Biochemist: The target is Tubulin-specific chaperone A from Tracheophyta.

Target sequence: MATVRNLKIKTGTCKRVVKELHSYEKEVEREAAKTAEMKEKGADPYDLKQQENVLGESRMMIPDCRKRLEASLADLKATLAELEESNQKEGAEIEEARSTIADVERLFQSTEA

Starting binder: SLSRVDELIAELAGLLKQLNVGPLLRLLEELRQMIAAGQVSPESSAKGEKLFDKALEAQSASSSADDRAIYRESIAKVNALITAIDEEQDRRSQ

Structure prediction before any mutation:
């Protein structure tokens, strides 16, 4: 049976995966900028190839992290729905879970272009 | 369960030794000692959160492809570890 404490735990799990995703997105941005700078400055071909590999691998972390976020989100939503079915619809933990769900769903919508 | 907490700590010890980053190893050892002493508590959860944030910071500073893969696996396992600690605490309070 779902509890408010259980909901808080799952909310925390989900928020940590969001932190991971944001960190990986920032890393991709930095590695892309580094790669562009190396090209502009005529970096050694071997060094540039190694950097392009680093950038490619950093980009691959995003789909994997998003898959984990989807699973975490689904678990959180299921827990919240169970609480609402048992007429537990109010409180800080409920509000935090709803806010987290909304935030994650917005993140997924921004990538469906 | 407590066995899952112990499992994750052991797996993390192996991963973090490969990275050989002193502050991360120290935080994990402190957390392991807390769990071994029976401290499944907000304090051990908070130690896990500190480890999570520090691991993210270290991963952000790394450009090594080999290290980045190890950081990624470590960070995911620290998230799972914090969740497992919180779930065990919840189980004990029921």
């Amino acid at each position: 049976m779902a509890t408010v404490r259980n909901l808080k735990i799952k909310t925390g799990t989900c928020k940590r995966v969001v932190k991971e995703l944001h960190s990986y997105e920032k890393e991709v941005e930095r590695e892309a900028a580094k790669t562009a700078e190396m090209k502009e400055k005529g970096a050694d071909p071997y060094d540039l190839k190694q950097q392009e590999n680093v950038l490619g691998e950093s980009r691959m972390m995003i789909p994997d992290c998003r898959k984990r976020l989807e699973a975490s989100l689904a678990d959180l939503k299921a827990t919240l729905a169970e609480l609402e079915e048992s007429n537990q619809k109010e409180g800080a933990e409920i509000e935090e879970a709803r806010s987290t769900i909304a935030d994650v769903e917005r993140l997924f919508q921004s990538t469906e272009a | 369960s407590l066995s899952r907490v112990d499992e994750l700590i052991a797996e993390l010890a192996g991963l973090l030794k490969q990275l050989n980053v002193g502050p991360l190893l120290r935080l994990l050892e402190e957390l392991r000692q807390m769990i071994a002493a029976g401290q499944v508590s907000p304090e051990s959860s908070a130690k896990g959160e500190k480890l999570f944030d520090k691991a993210l910071e270290a991963q952000s500073a790394s450009s090594s492809a080999d290290d980045r893969a190890i950081y990624r696996e470590s960070i995911a396992k620290v998230n799972a570890l914090i969740t497992a600690i919180d779930e065990e605490q919840d189980r004990r309070s029921q």

Structural biologist: All structures and binding effects here are computed predictions, presumably reasonable but not measured.

Biochemist: The binder's I82 rests against target R16. Is I82G better, worse or the same as the start?

Structural biologist: Far worse, by prediction. Glycine scarcely reaches R16, and several contacts elsewhere disappear. Removing the side chain probably costs packing and may loosen the binder's helix 4.

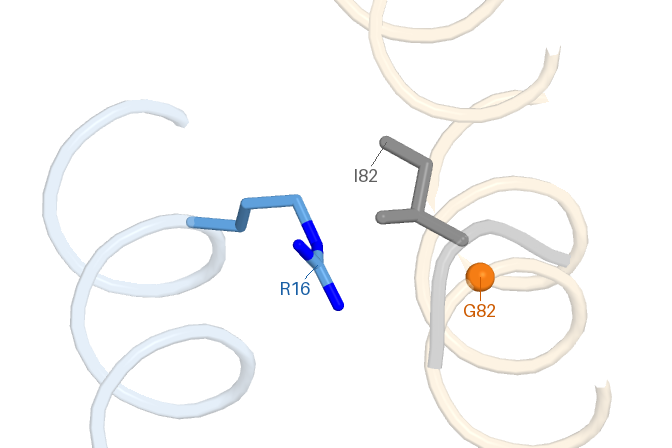
I82G beside target R16, with the old residue gray, the new one orange and the target's blue. Here and below, any dashes link polar atoms that lie close in one sampled model; some don't hold up in repeat predictions, and the text doesn't count them.

Biochemist: Does I82Y, at that same contact, strengthen binding?

Structural biologist: No, predicted binding gets much weaker. Tyrosine still meets target R16, but binder N79 loses its packing there and its hydrogen bond to the target's T13 backbone. The ring may be too bulky.

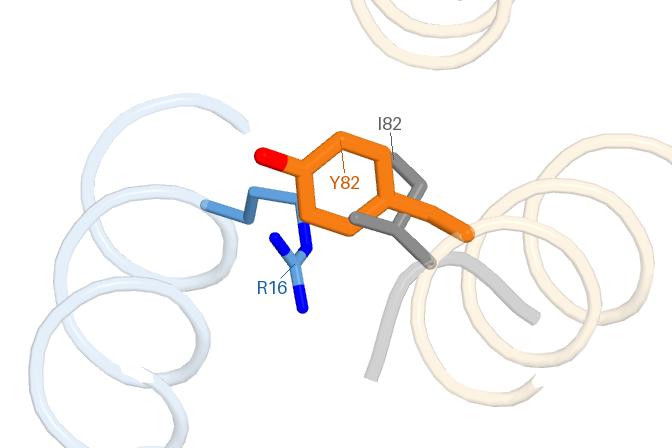
I82Y beside target R16.

Biochemist: On helix 3, binder Q59 contacts target Y24 and hydrogen-bonds to E27. Does Q59I lose or gain affinity?

Structural biologist: Neither, as modelled. Isoleucine only grazes target S23, Y24 and E27, suggesting that glutamine's contacts contribute little.

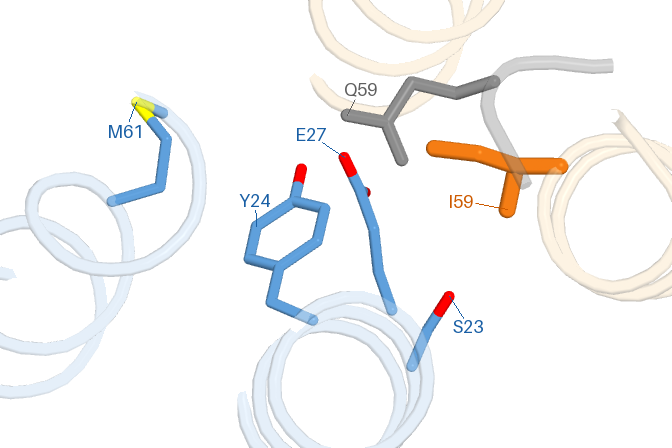
Q59I with target S23, Y24, E27 and M61.

Biochemist: Late in helix 4, binder D90 touches target I9 and forms a salt bridge with R5. How does D90N compare?

Structural biologist: About the same in prediction. Asparagine lies against R5 and hydrogen-bonds to target N6, perhaps offsetting the lost charge pair.

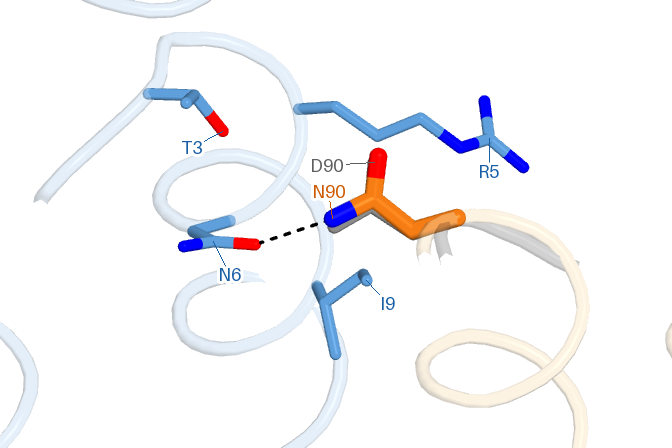
D90N with target R5, N6 and I9.

Biochemist: Back at the isoleucine against target R16, does I82Q strengthen binding?

Structural biologist: No, computed binding gets weaker. Glutamine keeps that contact, but the binder loses hydrogen bonds to target E27 and the T13 backbone. A flexible polar chain probably supports R16 less well than a compact hydrophobic one.

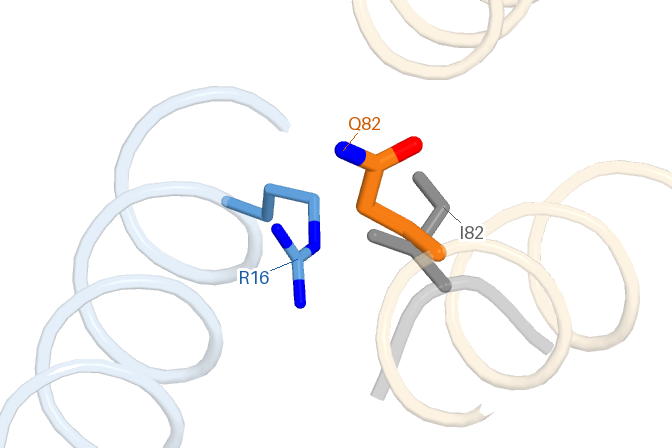
I82Q beside target R16.

Biochemist: Binder R68, on helix 4, lies against target E27 in a salt bridge. Does R68K lose or gain affinity?

Structural biologist: It gains predicted affinity and becomes the best design so far. Lysine keeps the bridge and reaches target V54, while binder R72 pairs with target E57. The slimmer side chain may fit this acidic patch better, outweighing binder D90's lost bridge to target R5 and contact with I9.

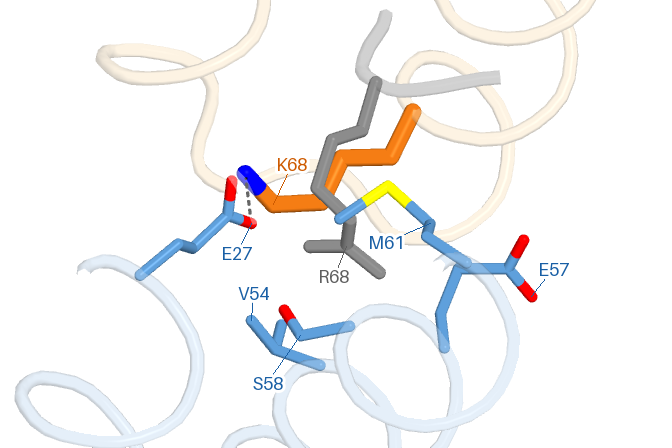
R68K with target E27, V54 and E57.

Biochemist: We carry R68K forward. On helix 3, binder L56 nestles against target K19, E20 and S23. Is L56K better, worse or the same?

Structural biologist: It is predicted to be far worse. Lysine finds no stable contact with the target. It likely gives up leucine's hydrophobic packing, and K19 may repel it.

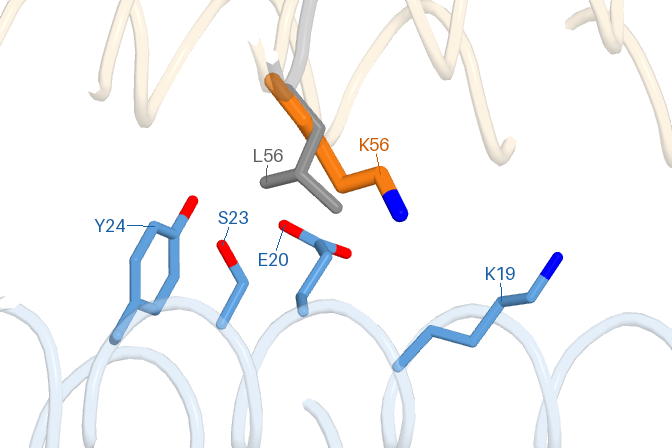
L56K with target K19, E20, S23 and Y24.

Biochemist: Binder I82 still sits against target R16. Does I82Y strengthen binding with R68K present?

Structural biologist: No, modelled binding weakens. Tyrosine touches R16 and some contacts appear elsewhere, but salt bridges from binder E49 to target R16 and binder R72 to target E57 vanish. Again, the ring probably fits poorly.

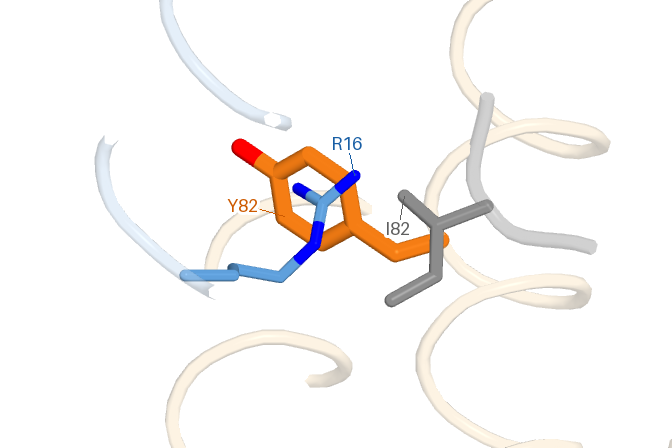
I82Y shown with target R16.

Biochemist: Binder S60, on helix 3, hydrogen-bonds to target R30 through its backbone and side chain. Does S60E lose or gain affinity?

Structural biologist: It loses predicted affinity. Glutamate bonds to target S23 instead. Although its charge complements R30, it may be too long to take serine's place.

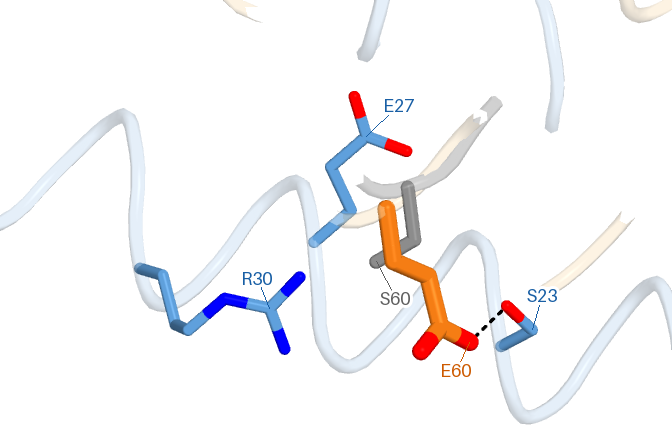
S60E with target S23, E27 and R30.

Biochemist: On helix 4, binder I75 leans on target E20. How does I75H compare with the best design so far?

Structural biologist: The prediction is about the same. Histidine touches both E20 and target Y24, and the binder adds contacts with target E57 and M61. The contacts don't explain why no gain follows.

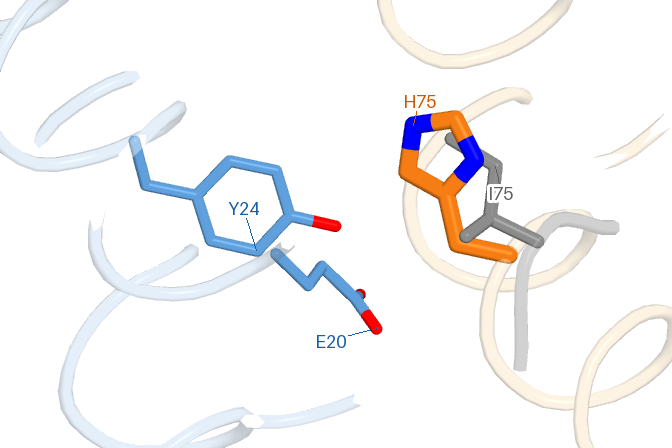
I75H with target E20 and Y24.

Biochemist: Binder A65, early in helix 4, just brushes target N53, V54 and E57. Does A65S strengthen binding?

Structural biologist: No, expected binding stays about the same. Serine settles against N53, and either small residue seems to fit.

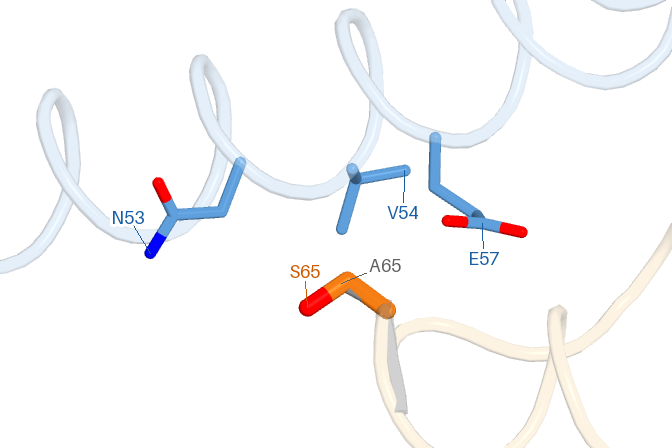
A65S with target N53, V54 and E57.

Biochemist: Farther along that helix, binder D86 contacts target I9. Does D86L lose or gain affinity?

Structural biologist: Neither, by prediction. Leucine also contacts I9, while binder T83 loses its hydrogen bond to target R16, possibly cancelling any hydrophobic benefit.

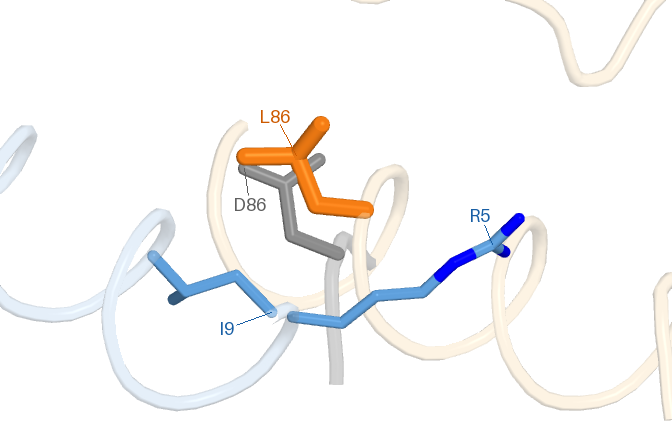
D86L with target R5 and I9.

Biochemist: Binder Q59 now touches target Y24 and M61 and hydrogen-bonds to E27. Is Q59R better, worse or the same?

Structural biologist: Better, as computed, making this candidate the best design so far. Arginine keeps the packing and forms salt bridges with target E27 and E57. Binder K68 adds one with target E31, though binder T83 loses its bond to target T13. Since neutral isoleucine changes little here, positive charge reaching the acidic patch is the likely benefit.

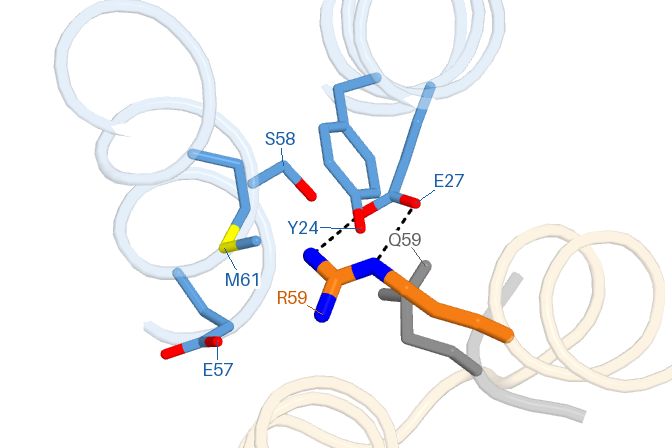
Q59R with target Y24, E27, E57 and M61.

Biochemist: We now carry Q59R/R68K. Binder A76, on helix 4, has no consistent target contact. Does A76V strengthen binding?

Structural biologist: No, predicted binding stays about level. Valine reaches the target's R68, but elsewhere helix 4 contacts come and go and helix 3 loses some packing, which may balance out.

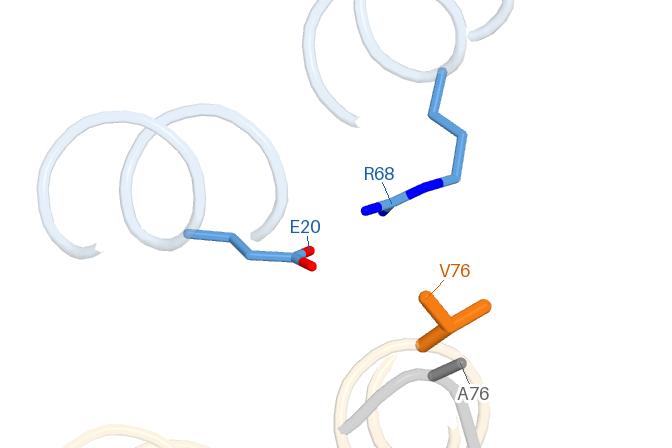
A76V with target E20 and R68.

Biochemist: One turn along, binder N79 lies against target R16 and hydrogen-bonds to it. Does N79K lose or gain affinity?

Structural biologist: Neither is expected. Lysine keeps the packing and trades the hydrogen bond for a salt bridge with target E20. Repulsion from the target's nearby R68 may offset that bridge.

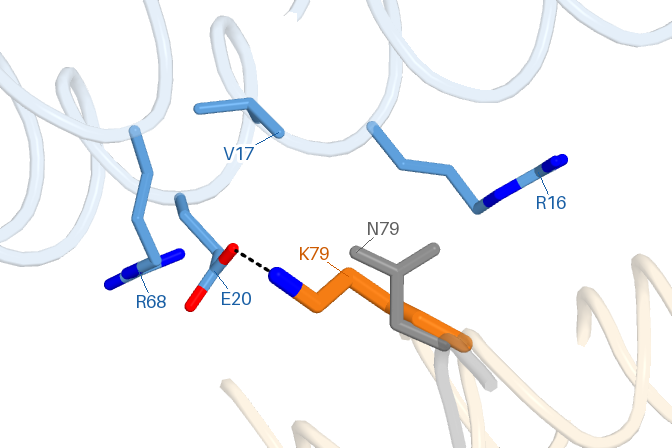
N79K with target R16, E20 and R68.

Biochemist: On helix 3, binder D53 forms a salt bridge with target K19. How does the replacement D53E compare?

Structural biologist: About the same, as modelled. Glutamate keeps the bridge, so charge seems to matter more than length here.

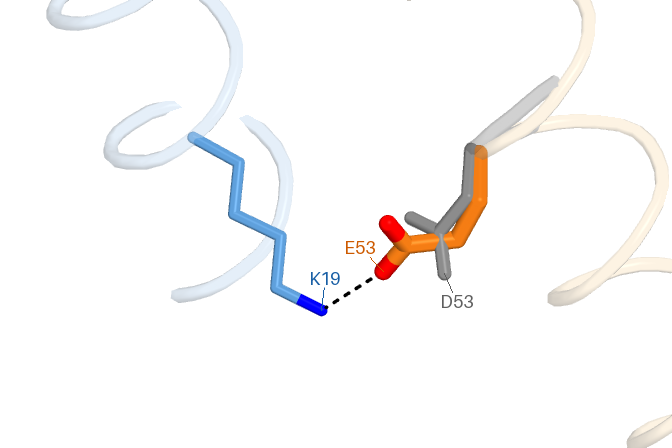
D53E beside target K19.

Biochemist: Binder L56 now sits against target K19, E20 and Y24. Does L56Y strengthen binding?

Structural biologist: No, predicted binding gets much weaker. Tyrosine hydrogen-bonds to E20 and Y24 and touches target S23, but neither it nor binder F52 rests on K19, and binder K68 loses its bridge to target E31. As with lysine, a larger, more polar residue probably disrupts leucine's close fit.

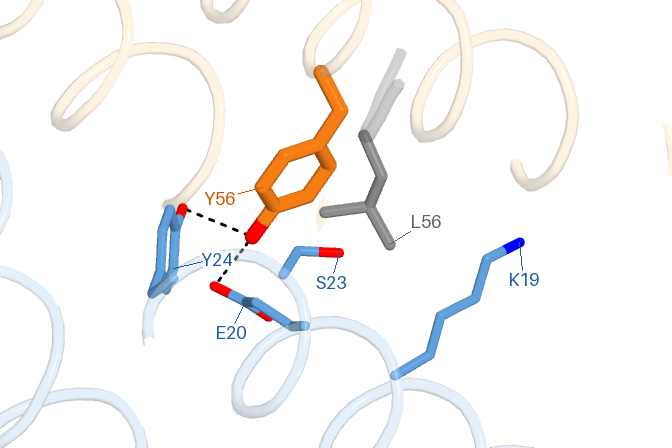
L56Y with target K19, E20, S23 and Y24.

Biochemist: Which candidate is best overall?

Structural biologist: Q59R/R68K, which is predicted to bind far better than the start and has a confidently modelled interface.

Its sequence: SLSRVDELIAELAGLLKQLNVGPLLRLLEELRQMIAAGQVSPESSAKGEKLFDKALEARSASSSADDKAIYRESIAKVNALITAIDEEQDRRSQ

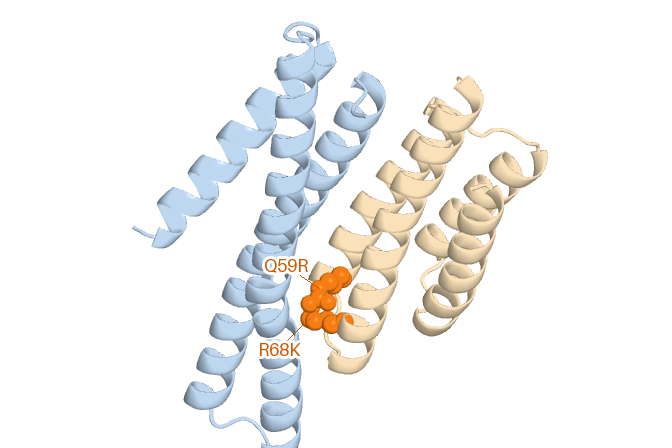
The final complex, with the target pale blue, the binder pale orange and the Q59R/R68K side chains as orange spheres.

Biochemist: What does this target want from a binder?

Structural biologist: The predictions favor positive side chains on helices 3 and 4 facing the target's acidic E27, E31 and E57. That means arginine at binder position 59 and lysine at 68, alongside R72. These also lie against target Y24, V54 and M61, so shape appears to count as well as charge.

They also favor medium-sized hydrophobic residues at two sensitive binder positions: leucine at 56, against target K19, E20 and Y24, and isoleucine at 82, against target R16. Even charged target residues offer carbon chains to pack against, which binder F52 and I75 also use.

Around these, binder E49, D53 and D86 pair with target R16, K19 and R5 respectively, binder N79 and T83 hydrogen-bond to R16, and the binder's small S60 bonds to target R30. Binder positions 53, 65, 75, 76, 79, 86 and 90 each tolerate the replacement tried, without predicted gain.

The predictions argue against lysine or tyrosine at binder position 56, glutamate at 60, and glycine, glutamine or tyrosine at 82, even where the change brings new hydrogen bonds.